# Minibinder recognition of the let-653 Apple domain

The target was the Apple domain of protein let-653 from Caenorhabditis elegans.

Target sequence: CSGEYAFTYLSDRYMDQKSVIKWTTKANLEECLSDCLDEKSFECRSISFNRTDGGCHMSKDSQISRPEAIRLNNNPNYRIDYYENNC

Starting binder sequence: GLHVIPFPILNGGKPETMGIVIPASASKKTKKRVERVVKEIEKKIEKYIKKNKDKKKVSKKINEYHIELTKKIRKIMNQ

Structure prediction before any mutation:
Amino acid sequence: CSGEYAFTYLSDRYMDQKSVIKWTTKANLEECLSDCLDEKSFECRSISFNRTDGGCHMSKDSQISRPEAIRLNNNPNYRIDYYENNC
Amino acid sequence: GLHVIPFPILNGGKPETMGIVIPASASKKTKKRVERVVKEIEKKIEKYIKKNKDKKKVSKKINEYHIELTKKIRKIMNQ
Repeated sequence: CSGEYAFTYLSDRYMDQKSVIKWTTKANLEECLSDCLDEKSFECRSISFNRTDGGCHMSKDSQISRPEAIRLNNNPNYRIDYYENNC
Repeated sequence: GLHVIPFPILNGGKPETMGIVIPASASKKTKKRVERVVKEIEKKIEKYIKKNKDKKKVSKKINEYHIELTKKIRKIMNQ
């Protein structure tokens, strides 16, 4: 990207845990996205952010590279959403 | 800060949201381009849902439209 980032998102979706490289806890979505953009140990292509506990799950896979890994969240008490890095 | 452009999706009464997050500092040109693509995808999803009532098929199609949104946004952001 030429100095501007974008994440496309879909609510109630998350990456399968086997595809998650790094698990951290962040206070909010912006910090999770920032962590993904700044990640240097692997190419962060997507995050799954849990609004309930601040879980920030980073993956080198995306819906484009591994569409079979995206999961639908059917638990109404679990608030997790999928964000795909478009840079 | 973040600029969020959401649109709601009602698949059998369950509220879902699709959209895009860009920096609040994004240019007016970028914001306009992104909003147009979001509106385009929203219309396609609404049309599909009006014609198809099978929740599983709609959920798969929503995933496919999210991929289409992603590809179009990548073209905008990588110009």

All structures and binding effects were computed rather than measured, and may be mistaken.

## The binder's strands and the adjoining helix

Round 1 introduced p.Val21Phe + p.His66Tyr into the binder and left predicted binding about the same, so the starting design remained the parent, the best design so far. In the second strand, Phe21 kept valine's backbone hydrogen bond to target Phe7 and its contacts with target Tyr9 and Tyr83, while also reaching target Leu29. In the second helix, Tyr66 gave up histidine's hydrogen bonds to target Gln63 and the backbone of target Thr8 and Tyr9, bonding instead to target Glu84. Gains and losses may have cancelled.

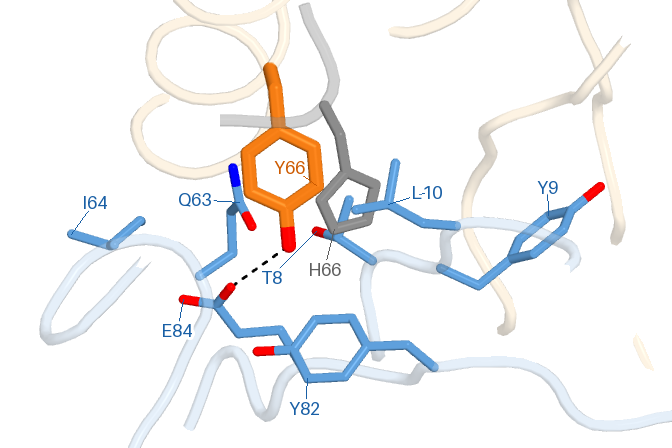
The p.His66Tyr site, with the old side chain gray, the new one orange, and target residues including Thr8, Tyr9, Gln63 and Glu84 blue. Throughout, dashed lines are the polar contacts of just the one model drawn; the text follows the consensus of the predictions, so the two can differ.

In round 2, p.Leu2Ala slightly outperformed the parent in silico and was carried forward. Leu2, in the binder's first strand, had rested against target Tyr5, Leu29, Glu30 and Leu33, whereas alanine only grazed Tyr5 and Glu30. Binder Pro23 gained contact with target Glu4, but the contacts did not readily explain why less packing helped.

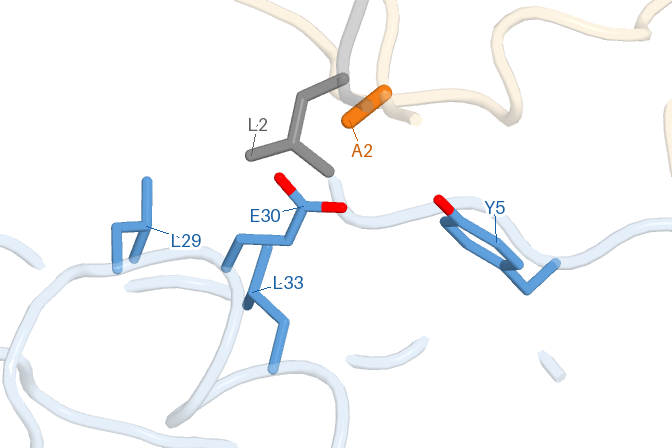
The p.Leu2Ala site beside target Tyr5, Leu29, Glu30 and Leu33.

Round 3, p.Ile9Met + p.Gly19Leu + p.Arg74Gln, was predicted to weaken binding greatly and was discarded. Binder Ile9 had made no lasting target contact, Gly19 had paired with the backbone of target Tyr9, and binder Arg74 had lain near the like charge of target Arg45. The variant could not be placed reliably on the target. Leucine might have crowded the strand pairing where glycine had no side chain, but no mutation could be blamed individually.

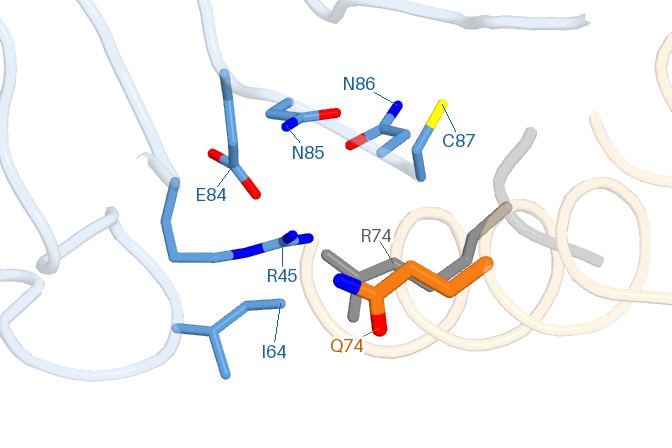
The p.Arg74Gln site with target Arg45, Glu84, Asn85 and Asn86.

With p.Thr17Glu, round 4 underperformed in silico by a wide margin, and the parent stayed. Glutamate preserved this strand position's backbone hydrogen bonding with target Ser11 but lost threonine's packing against target Tyr9. Binder Ser59 and Asn63 also lost their hydrogen bonds to target Arg13, and binder Ile62 left target Leu10. A compact, β-branched residue probably suited the strand and the neighboring aromatic ring better than a long, charged one.

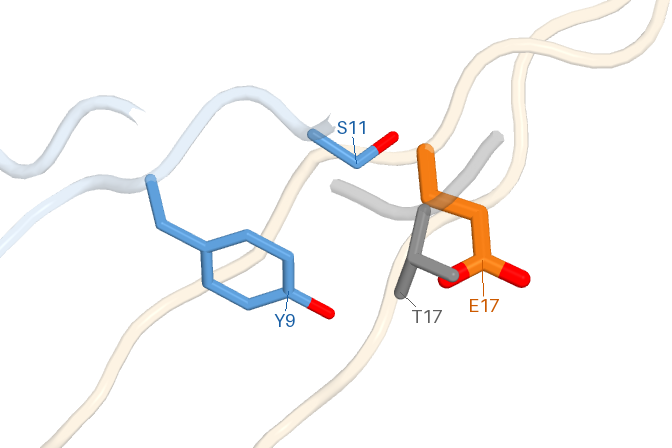
The p.Thr17Glu site beside target Tyr9 and Ser11.

Round 5 tested p.Ile22Met, which was predicted to weaken binding and was set aside. Either side chain lay against target Ala6 from the second strand, but with methionine, binder Val4, Thr17 and Val21 all lost their packing against target Tyr9. New hydrogen bonds from binder Arg74 to target Asn85 and Asn86 apparently did not compensate for this looser fit of the strands.

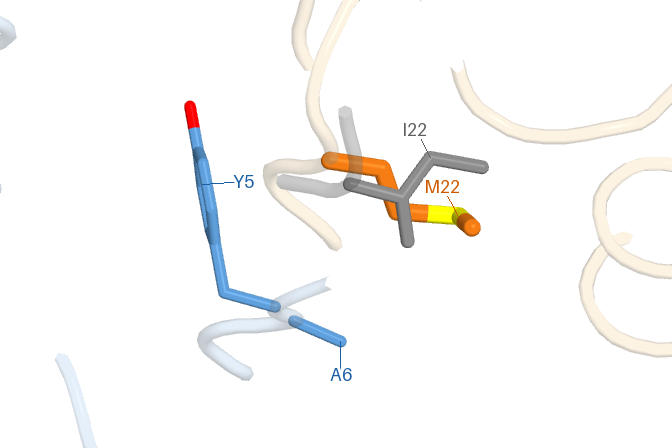
The p.Ile22Met site next to target Tyr5 and Ala6.

## The target's Arg13 loop and Leu29 patch

In round 6, p.Ser59Ile + p.Asn78Leu roughly matched the parent in silico and was not retained. Binder position 59, in the second helix, traded a hydrogen bond with target Arg13 for nonpolar contact with target Leu72. Binder Leu78 lost asparagine's faint contacts with target Cys1, Asn86 and Cys87. Meanwhile, binder Glu16 exchanged its salt bridge to target Arg13 for hydrogen bonds to target Tyr9 and Ser11, perhaps an even trade overall.

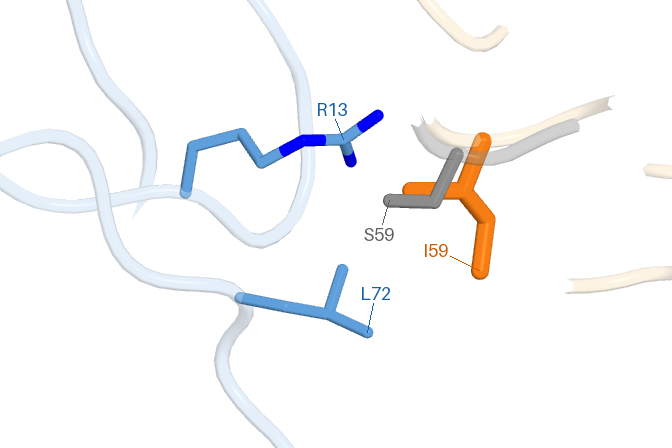
The p.Ser59Ile site with target Arg13 and Leu72.

Round 7 combined p.Ala2Leu + p.Ile20Val + p.Ile22Met, was predicted to strengthen binding, and supplied the new parent. The restored Leu2 again met target Leu29, Glu30 and Leu33. In the second strand, Val20 only skimmed target residues Ala6 to Tyr9, where isoleucine had pressed against Thr8, and binder Met22 made light contact with target Tyr5 and Ala6. Neither Leu2 nor Met22 had been favored alone, which suggested a benefit from Val20 or from the combination, although the contacts did not show how.

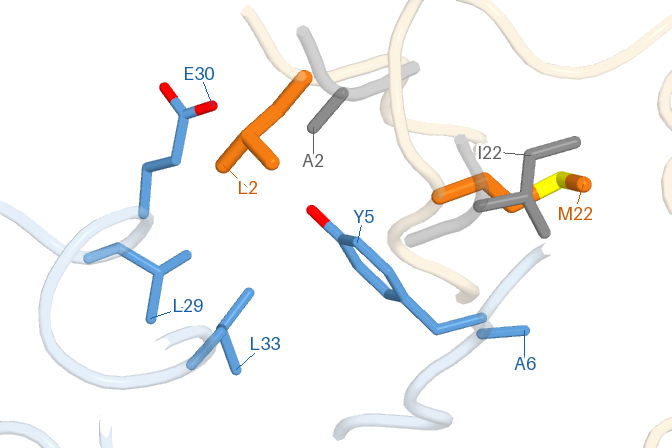
The p.Ala2Leu + p.Ile22Met sites with target Tyr5, Ala6, Leu29, Glu30 and Leu33.

The mutation in round 8, p.Asn63Asp, made little difference to predicted binding and was not kept. This helix residue's hydrogen bond to target Arg13 became a salt bridge, and its backbone bond to target Gln63 persisted. The cost of stripping water from a carboxylate, or the loss of binder Thr30's hydrogen bond to target Glu4, may have offset the attraction.

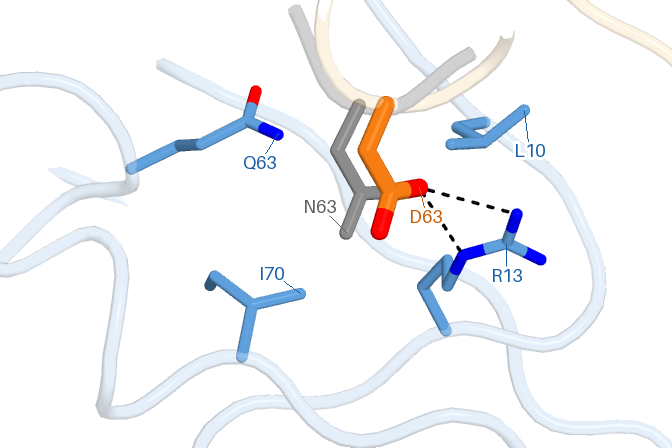
The p.Asn63Asp site among target Leu10, Arg13, Gln63 and Ile70.

Round 9, p.Val21Trp + p.Asn63Phe, underperformed the parent in silico and was dropped. Trp21 held its backbone bond to target Phe7 but left target Tyr9 and Tyr83 for Tyr5, Glu30 and Leu33, while binder Leu2 lost target Leu29 and Glu30. Binder Phe63 lay against target Leu10 and Arg13 but could not hydrogen-bond to the arginine. Competition between the bulky indole and Leu2, the missing polar bond, or both could have been responsible.

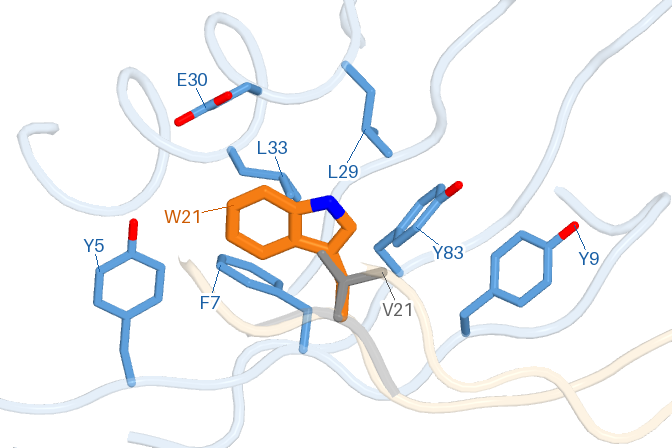
The p.Val21Trp site among target Tyr5, Tyr9, Glu30, Leu33 and Tyr83.

## The second helix over target Thr8 and Gln63

In round 10, p.Ile67Ser left predicted binding essentially unchanged, and the parent stood. Isoleucine had leaned on target Gln63, whereas the small, polar serine only brushed that residue and target Ile64. Binder Asn63 gained packing against target Gln63, and binder His66 lost its bond to the backbone of target Tyr9. The bulk of Ile67 appeared to contribute little.

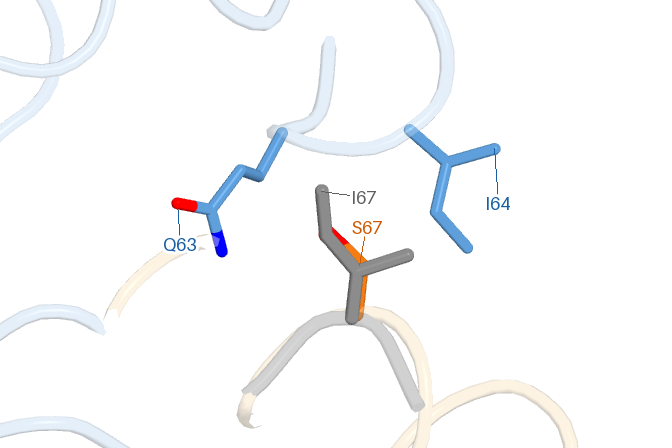
The p.Ile67Ser site beside target Gln63 and Ile64.

Round 11 brought p.Ser59Thr + p.Thr70Ser, which outperformed the parent in silico and replaced it. Binder Ser59 had by then been only loosely in contact with target Arg13 and Leu72, and threonine likewise just reached Arg13. Binder Ser70 kept the hydrogen bond to target Thr8 but, lacking threonine's methyl group, gave up packing against target Ile64 and Glu84. No new contact accounted for the improvement.

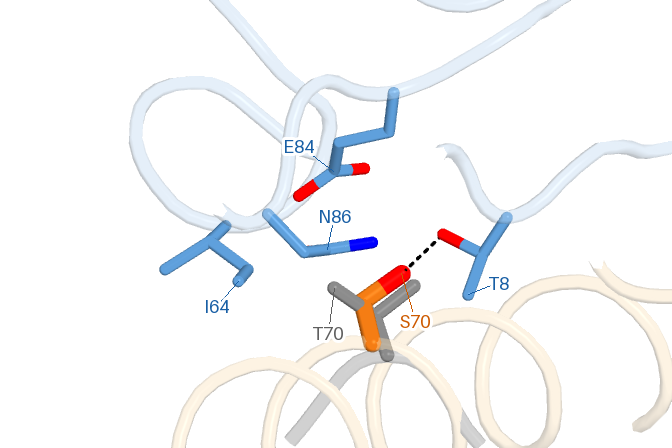
The p.Thr70Ser site with target Thr8, Ile64, Glu84 and Asn86.

For round 12, p.Met22Phe + p.His66Arg + p.Arg74Asn was predicted to weaken binding severely and was rejected. Phe22 lay against target Ala6, as methionine did in this parent. Binder Arg66 formed a salt bridge with target Glu84 but lost histidine's bonds to the backbone of target Thr8 and Tyr9, along with its packing against those residues and target Tyr82. Binder Asn74 stayed near target Asn86 but lacked arginine's salt bridge to target Glu84. Losing the histidine was a plausible cost, yet Tyr66 had shed the same backbone bonds in round 1 without a net penalty, so the cause remained unresolved.

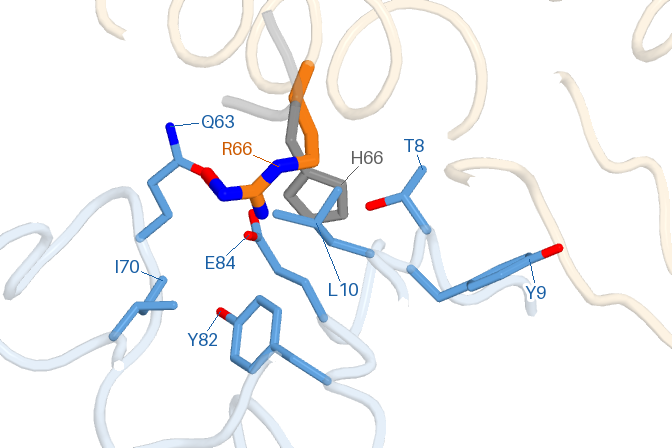
The p.His66Arg site among target Thr8, Tyr9, Gln63, Tyr82 and Glu84.

Round 13, p.Leu69His, performed on a par with the parent in silico and was not adopted. The imidazole sat against target Thr8 as leucine had, although binder His66 lost its bond to that residue's backbone. This helix position seemed to accept a more polar side chain of similar size.

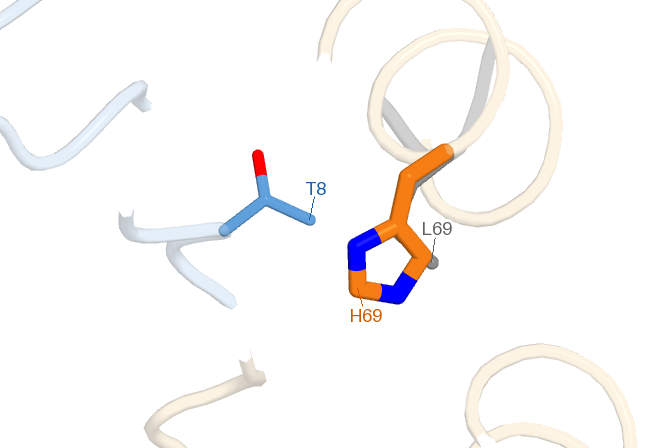
The p.Leu69His site next to target Thr8.

In round 14, p.Ile67Gln was predicted neither to strengthen nor to weaken binding appreciably, and isoleucine stayed. Glutamine maintained the contact with target Gln63. Elsewhere, binder Lys14 lost its bond to the backbone of target Asn73, while binder His66 gained packing against target Glu84. Together with the serine variant, this suggested that position 67 did not need to be hydrophobic.

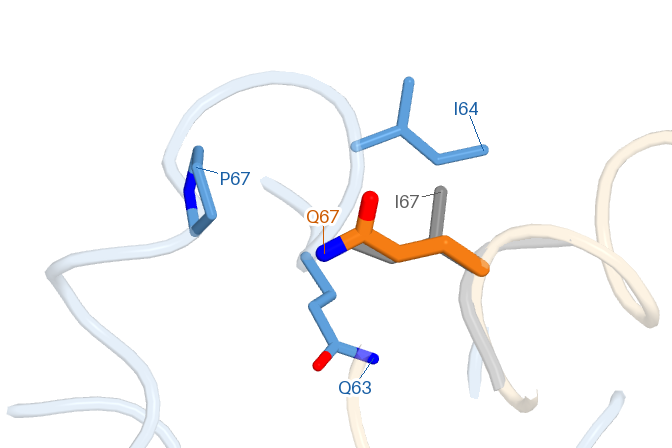
The p.Ile67Gln site beside target Gln63, Ile64 and Pro67.

Round 15 made the reversion p.Ser70Thr, which ran about level with the parent in silico, so serine was retained. Either hydroxyl bonded to target Thr8. Threonine added packing against target Glu84, while binder Arg74 lost its salt bridge there. Since serine and threonine looked interchangeable at position 70, the gain in round 11 more likely came from Thr59, despite its sparse contacts.

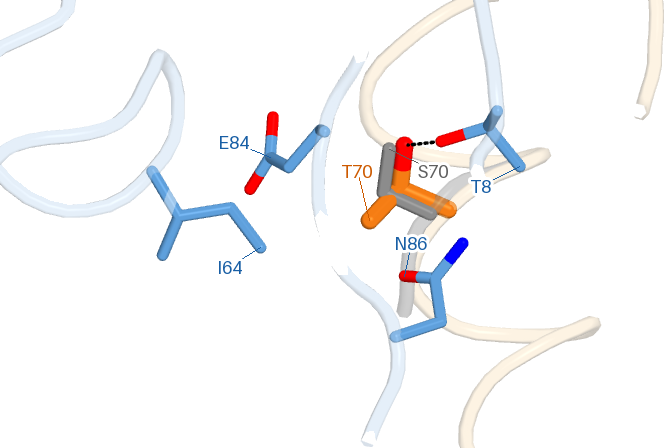
The p.Ser70Thr site with target Thr8, Ile64, Glu84 and Asn86.

## Side chains flanking the paired strands

In round 16, p.Val21Ala + p.Ile73Gln had no clear effect on predicted binding and was not carried forward. Ala21 kept the backbone bond to target Phe7 but was too short to meet target Tyr9 and Tyr83. In the helix, binder position 73 moved from target Thr8 to target Asn86, and binder Ser70 lost its hydrogen bond. Added contacts, including binder Leu2 with target Tyr5 and binder Met77 with target Asn86, may have compensated.

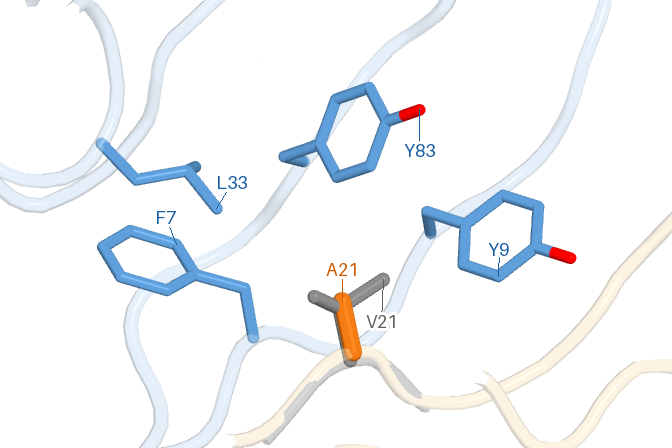
The p.Val21Ala site among target Phe7, Tyr9, Leu33 and Tyr83.

Round 17, p.Val20Leu + p.Ile67His + p.Ser70Ile, greatly underperformed in silico and left the parent in place. Leu20 pressed against target Ala6 and Thr8, which valine had only skimmed, and binder His67 lost isoleucine's contact with target Gln63. Binder Ile70 replaced the hydrogen bond to target Thr8 with nonpolar contact. Along the strand, binder Glu16 lost its salt bridge to target Arg13, and binder Thr17 left target Tyr9. Extra bulk around Thr8 may have shifted the binder, but the mutations were not tested separately.

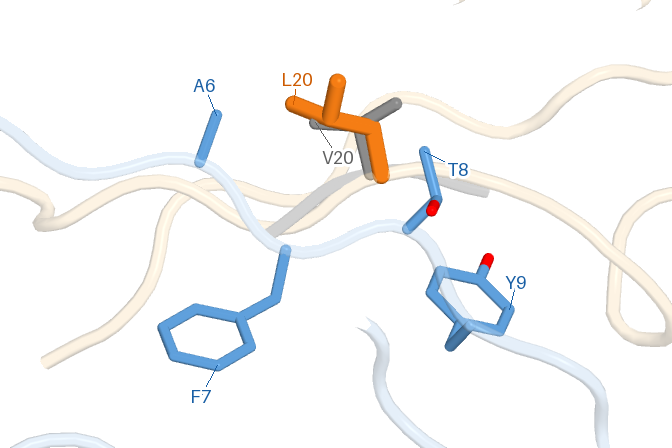
The p.Val20Leu site beside target Ala6, Phe7, Thr8 and Tyr9.

## The whole interface

The best design was the parent established in round 11, which was predicted to bind far more strongly than the starting design. It differed from the start by p.Ile20Val + p.Ile22Met + p.Ser59Thr + p.Thr70Ser.

Final binder sequence: GLHVIPFPILNGGKPETMGVVMPASASKKTKKRVERVVKEIEKKIEKYIKKNKDKKKVTKKINEYHIELSKKIRKIMNQ

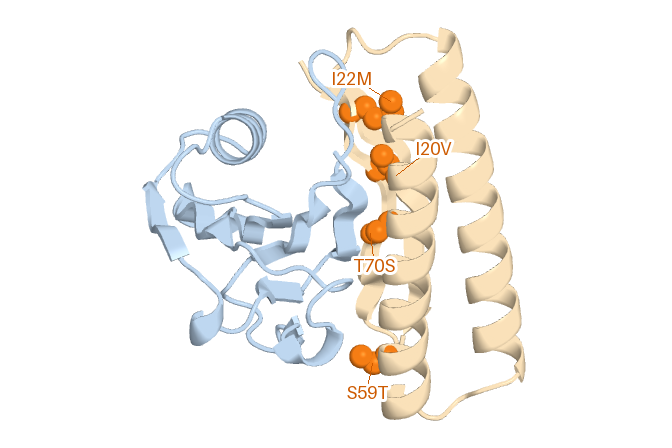
The final complex, with the target pale blue, the binder pale orange, and side chains that differ from the start as orange spheres.

The predictions favored a binder that paired a strand with the target's own, through backbone bonds from binder Thr17, Gly19 and Val21 to target Ser11, Tyr9 and Phe7, respectively. The clearest side-chain preference was for threonine over glutamate at binder position 17, beside target Tyr9. A compact valine at position 20 belonged to a favored combination. So did Met22, although it was unfavorable alone. Position 21 accepted alanine or phenylalanine alongside other mutations, and position 2 did not need a large side chain.

In the binder's second helix, the favored arrangement placed His66 against target Thr8, Tyr9, Leu10 and Tyr82, a small hydroxyl-bearing residue at position 70 beside target Thr8, and Arg74 near target Glu84. Threonine was probably preferred at position 59. Asparagine and aspartate served about equally at position 63, opposite target Arg13, and positions 67 and 69 tolerated polar replacements.

Besides Glu17, the predictions disfavored combinations that put more bulk into the binder's pairing strand (Leu19, Leu20, Trp21 or Phe22). Those variants also carried helix mutations, including Phe63, Arg66, Ile70 or the loss of Arg74, so the warning applied to each combination rather than to any one residue.